Side-chain swaps in a minibinder against a STAS domain protein

The starting design is a helical minibinder of 87 residues that rests its first, third and fourth helices against a STAS domain-containing protein from Actinomycetes.

Target: MDRTTAVPTSRDNVAVDFGVIELTGTLHHDDAQRTLVLLTDEGPERISVNLEAYGLTTGPGRLFVKDWSEHAGLAERLQVAGFVRIVRSVAVGPFASIAHEVEVTL

Starting design: MNEELIEEMLRHHEKRFKKLGNEELFERHAEAVRLNRDELDRMDDFGIMQFISEIMGRGYAAIASGKPESADSPEEIAEAIKRRLYQ

Predicted structure:
Amino acid sequence: MDRTTAVPTSRDNVAVDFGVIELTGTLHHDDAQRTLVLLTDEGPERISVNLEAYGLTTGPGRLFVKDWSEHAGLAERLQVAGFVRIVRSVAVGPFASIAHEVEVTL
Amino acid sequence: MNEELIEEMLRHHEKRFKKLGNEELFERHAEAVRLNRDELDRMDDFGIMQFISEIMGRGYAAIASGKPESADSPEEIAEAIKRRLYQ
Repeated sequence: MDRTTAVPTSRDNVAVDFGVIELTGTLHHDDAQRTLVLLTDEGPERISVNLEAYGLTTGPGRLFVKDWSEHAGLAERLQVAGFVRIVRSVAVGPFASIAHEVEVTL
Repeated sequence: MNEELIEEMLRHHEKRFKKLGNEELFERHAEAVRLNRDELDRMDDFGIMQFISEIMGRGYAAIASGKPESADSPEEIAEAIKRRLYQ
């Protein structure tokens, strides 16, 4: 299978359910940086989390989504919406907080 | 202690709590963060981020449950989170 150039992928007019609030904007996936960001008119909302400090990285097309604080339950809601597929979950940090490794399916 | 990171995170959560109509709940949880200065002084950046996230997460959970009038004071919030660090 041919590997394409890593060009960021965007989906306009996306509504993302954060549980206590829904935000709308452009959902932007940059696989070179392993980032997923919702760009709203009030600024960026970073959905992905970098866990390199805990020795955790992902392969192409995958990234981590935290399951704590303002993003509790977010990975599951993104999966229901068809934006990601959860592939595994890990506990990280001093509070054993859950992060999900997801495959981006924009 | 990375005061710039702490301030940035507080501004982020302040904006979110204001959008949720709950600025008073933000102030309560922000005070809980400040009460943990000794703990924050001993943390690297990731520790600070997760510590503040745990405190703010209690606020978001209260909103999600429909009970933001929780009786917890900043001192009670700070003690609860500190207890989790040492269990």

All structures and effects on binding described here are computed, not measured.

Helix 1 points H12, K15, R16 and K19 toward an acidic patch made of target E42, E45 and E70. Binder Y60 lies against target S69 and E70, while binder F51, E54, I81, R84 and L85 gather around target F95, a loop residue. Swaps always refer to the binder.

1. Y60E replaces the tyrosine lying against target S69 and E70. Predicted affinity decreases sharply. The variant cannot be placed reliably on the target, plausibly because it loses a broad ring and brings a negative charge toward target E70.

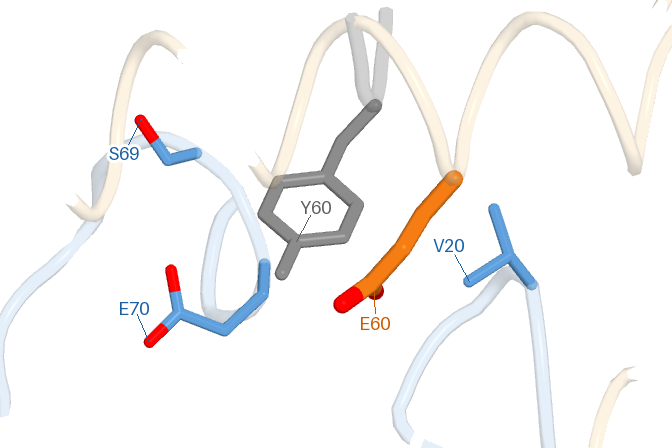
Y60E near target V20, S69 and E70, with the old side chain gray, the new one orange and target residues blue. Throughout, dashed lines are the polar contacts of just the one model drawn; the text follows the consensus of the predictions, so the two can differ.

2. Q50E changes a glutamine touching target P94, and Y60L puts leucine in place of the ring on target S69 and E70. The pair is predicted to be very damaging. No dependable binding arrangement emerges, so contacts cannot apportion the blame.

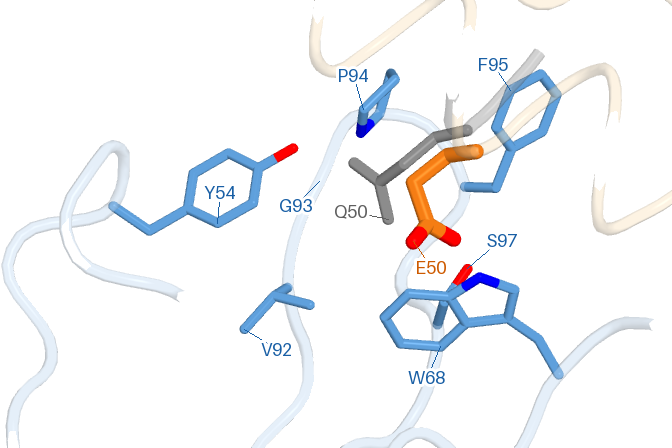
Q50E, laid onto the earlier design's pose, near target W68, P94 and F95.

3. Q50E now comes alone, again changing the neighbor of target P94. Predicted affinity decreases. The glutamate lies against target W68 and F95, where sheltering a charge may be costly. The milder loss suggests that Y60L added to the damage in trial 2.

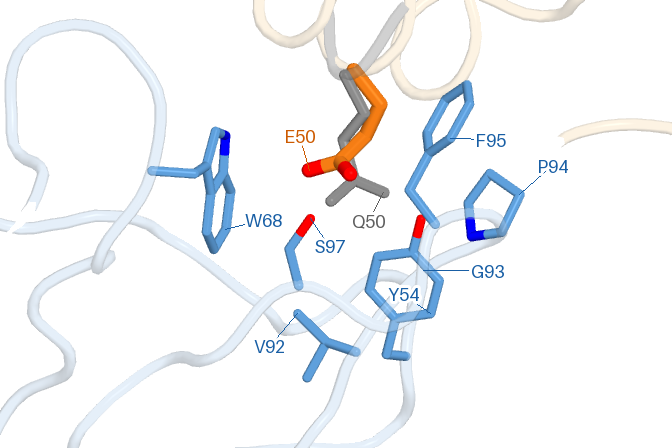
Q50E beside target Y54, W68, P94 and F95.

4. K19H replaces a lysine that touches target I21 and forms a salt bridge with target E42, while R84A trims an arginine resting on target F95. Together they are predicted to be damaging. Histidine keeps the I21 contact without the salt bridge, and alanine makes no lasting contact. Either loss could be responsible.

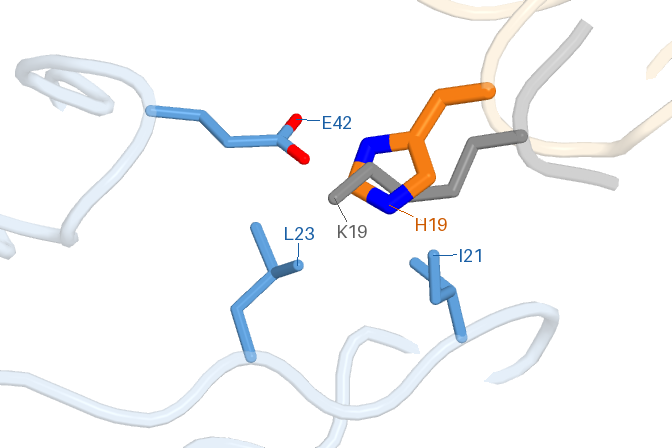
K19H beside target I21, L23 and E42.

5. R84N shortens that same arginine on target F95. The result is a decrease in predicted affinity. Asparagine only grazes target P94 and F95, suggesting that this position needs length to cover the ring.

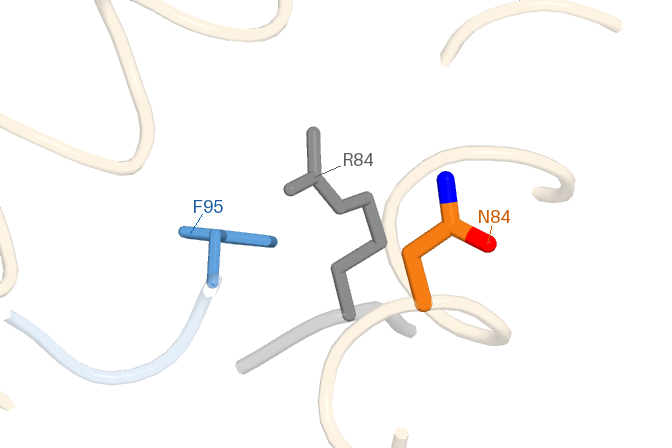
R84N beside target F95.

6. Q50E returns with R84K, changing residues that touch target P94 and F95, respectively. Predicted affinity decreases. Lysine still reaches F95, the glutamate meets target G93, and binder E54 loses its hydrogen bond to target S97. Since Q50E is unfavorable alone, the lysine need not be at fault.

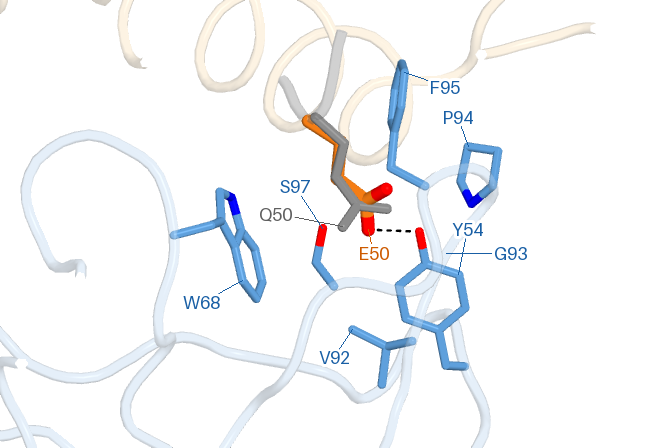
Q50E near target G93, P94, F95 and S97.

7. R16Y replaces an arginine that pairs with target E45 and leans on target E70. Alongside it, S53T alters a serine with a backbone hydrogen bond to target S69. The combination is predicted to be strongly damaging. Yet the tyrosine hydrogen-bonds to target E45 and H71, and the threonine keeps the backbone bond while touching target W68. Losing arginine's charge or crowding position 53 may outweigh these gains, even though binder K15 now pairs with target E45.

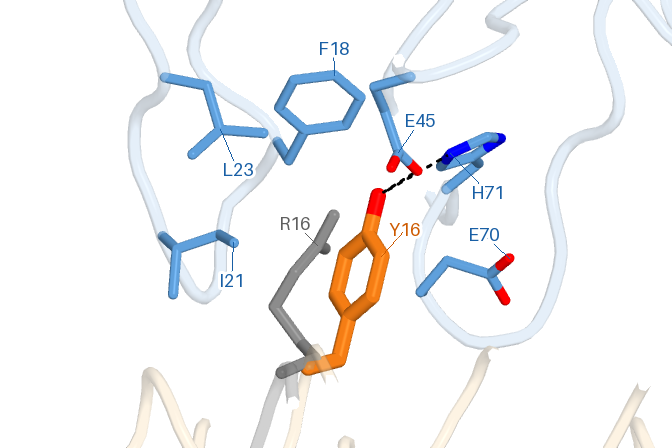
R16Y among target I21, E45, E70 and H71.

8. H12Y changes a histidine hydrogen-bonded to target E70, and F51H changes a ring lying on target F95. Predicted affinity increases greatly, making this the best design so far. The tyrosine rests on target E70 and hydrogen-bonds to target E45. Binder H51 stays on target F95, joined by binder M43. Tyrosine's longer reach across the acidic patch is a plausible cause, though neither swap is tested alone.

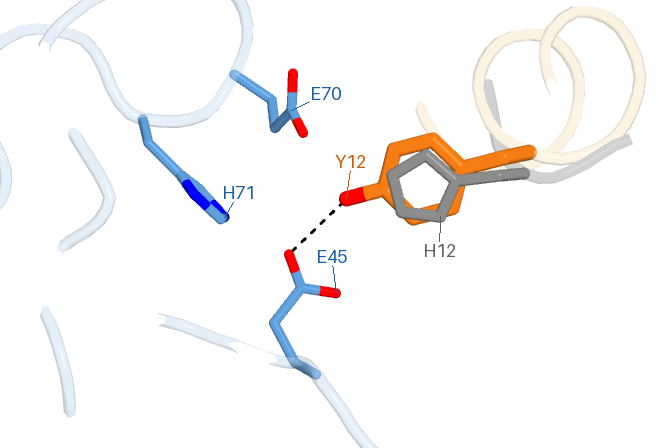
H12Y beside target E45, E70 and H71.

9. E54Q neutralizes a glutamate that touches target W68 and F95 and hydrogen-bonds to target S97. The swap is predicted to be tolerated, with no clear gain, and is not kept. Glutamine retains the F95 contact and the S97 bond, so the charge seems dispensable.

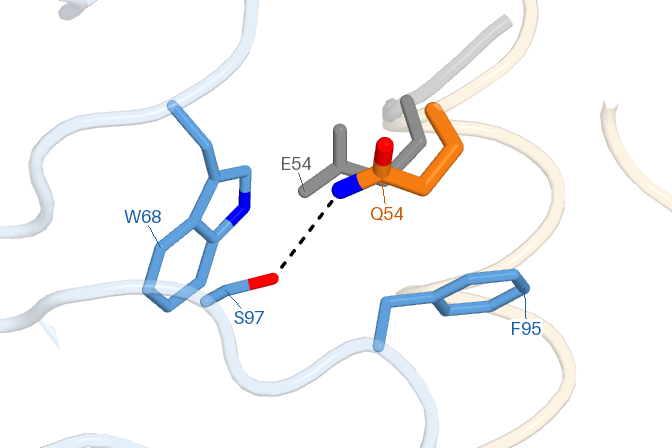
E54Q beside target W68, F95 and S97.

10. M49F replaces a methionine with no lasting target contact, while H51L replaces the histidine on target F95. This pair is predicted to be advantageous, and both swaps carry forward. The phenylalanine reaches target V49, K66 and W68, and the leucine stays on F95, although binder E54 loses its bond to target S97. Extra nonpolar burial at either position could explain the gain.

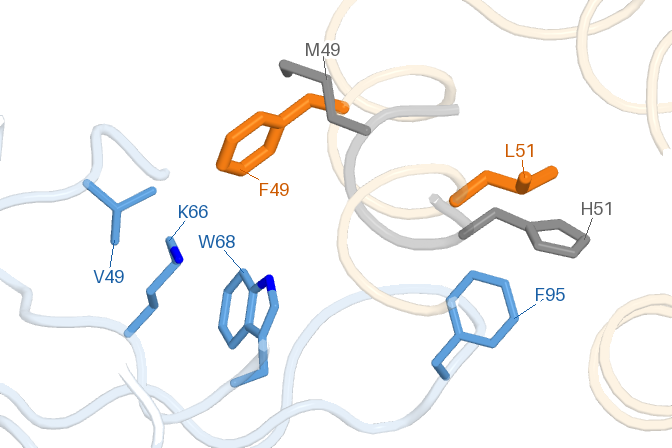
M49F and H51L with target V49, K66, W68 and F95.

11. Y12L removes the tyrosine now hydrogen-bonded to target E45 and E70. R84K replaces an arginine that covers target F95 and bonds to its backbone. A large decrease in predicted affinity follows. Leucine makes no stable contact, and lysine touches F95 without the bond, so lost polar interactions at both sites probably matter.

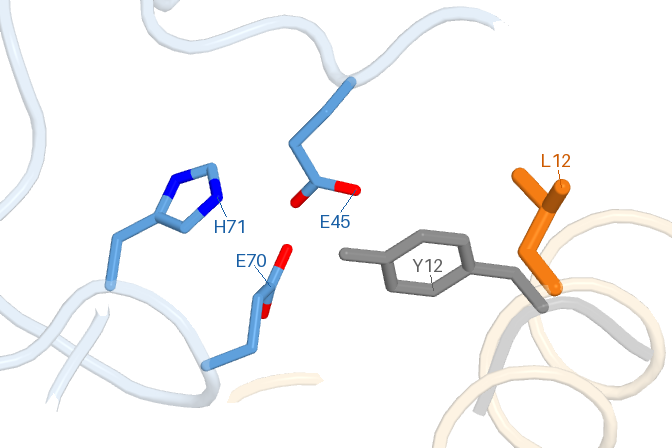
Y12L near target E45, E70 and H71.

12. Y12H reverts the tyrosine spanning target E45 and E70, and G57A adds a methyl group where glycine just brushes target S69. Predicted affinity decreases steeply. Histidine keeps only the bond to E70, while alanine presses against S69. This fits a preference for tyrosine at position 12, but crowding by alanine may also contribute.

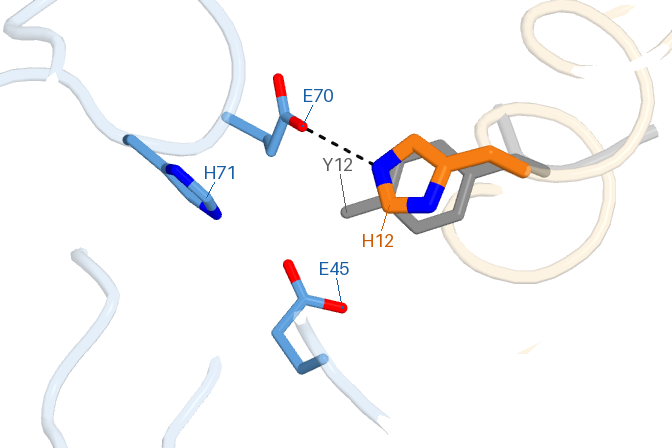
Y12H near target E45, E70 and H71.

13. M9E puts an acid in place of a helix 1 methionine that has no regular partner on the target. Predicted affinity increases, and this becomes the best design so far. The glutamate forms a salt bridge with target R46. Binder Y12 also meets that arginine, giving up target E45. The new charge pair is the likely benefit.

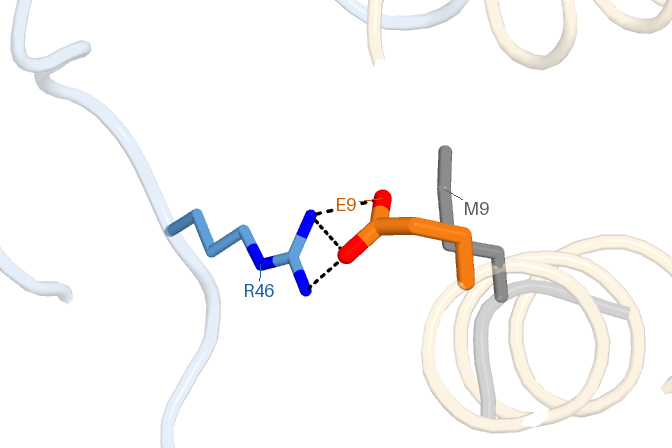
M9E beside target R46.

14. L20I reshapes the side chain on target V20 and I21, and Y60H shrinks the ring on target S69 and E70. The swaps are predicted to be damaging. Both new residues keep the same partners, and with mixed changes elsewhere, the contacts offer no clear explanation.

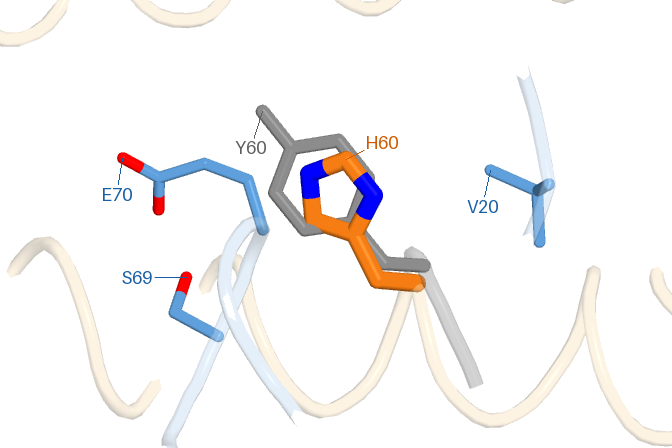
Y60H near target V20, S69 and E70.

15. K15Y replaces a lysine that now lacks a lasting contact. Q50F replaces a glutamine that nestles against target W68, G93 and F95 and hydrogen-bonds to target S97 and the backbone of target V92. Predicted affinity decreases greatly. The tyrosine bonds to target E45, and the phenylalanine spreads over the loop without glutamine's hydrogen bonds. Binder F46 also loses target L51 and W68, hinting that the added bulk displaces its neighbors.

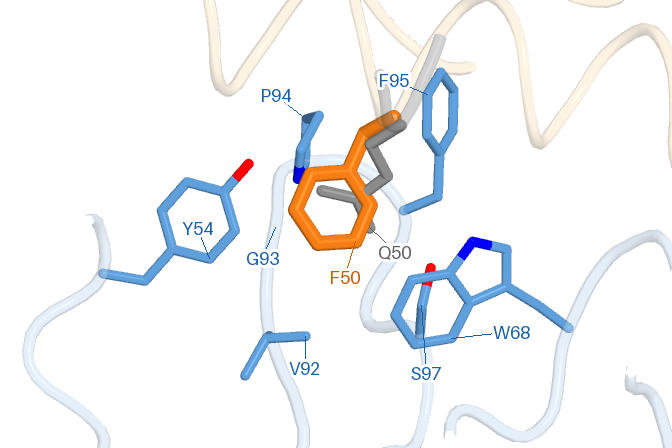
Q50F among target Y54, W68, V92, F95 and S97.

16. K15H changes the same unengaged lysine, while E54I replaces the glutamate that touches target W68 and F95 and again bonds to target S97. Predicted affinity is essentially unchanged, and neither swap is kept. Histidine only skims target E42 and E45. Isoleucine holds both aromatic contacts without the bond, suggesting that position 54 serves mainly as packing.

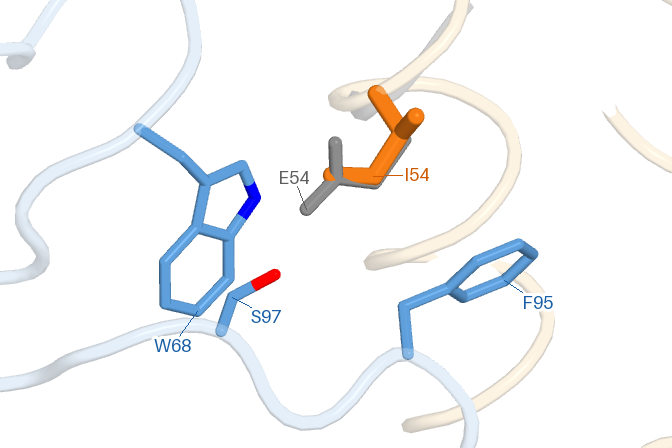
E54I beside target W68, F95 and S97.

The best design overall comes from trial 13 and carries M9E, H12Y, M49F and F51L relative to the start. Its predicted affinity is far higher, and its interface is modelled with confidence.

Final design: MNEELIEEELRYHEKRFKKLGNEELFERHAEAVRLNRDELDRMDDFGIFQLISEIMGRGYAAIASGKPESADSPEEIAEAIKRRLYQ

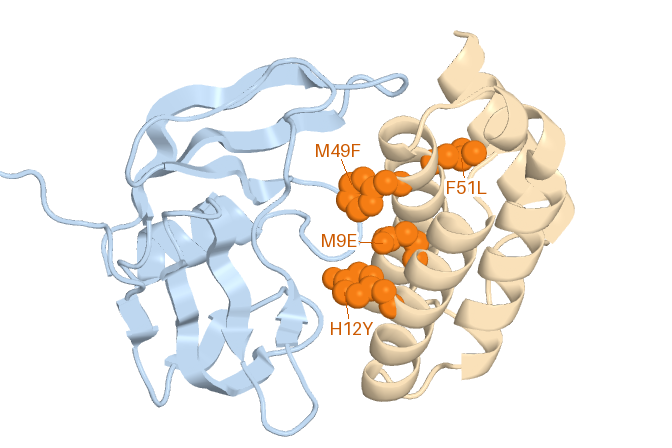
The final complex, with the target pale blue, the binder pale orange and side chains that differ from the start as orange spheres.

Along binder helix 1, the predictions favor complementary charges: glutamate at 9 for target R46, and arginine at 16 and lysine at 19 for target E45 and E42. They also favor tyrosines at binder positions 12 and 60, both against target E70.

Elsewhere, the favored binder places phenylalanine at 49 against target V49 and K66, and covers target F95 with leucine at 51 and a long arginine at 84. Position 50 is best served by glutamine, which is neutral and can hydrogen-bond, whereas position 54 appears to accept charged, polar or nonpolar packing.

The predictions argue against acids at binder positions 50 and 60 and short side chains at 84. Less certainly, because these swaps came in pairs, they discourage smaller residues at 12, loss of charge at 16 or 19, and extra bulk at 50, 53 or 57, even when that bulk adds contacts.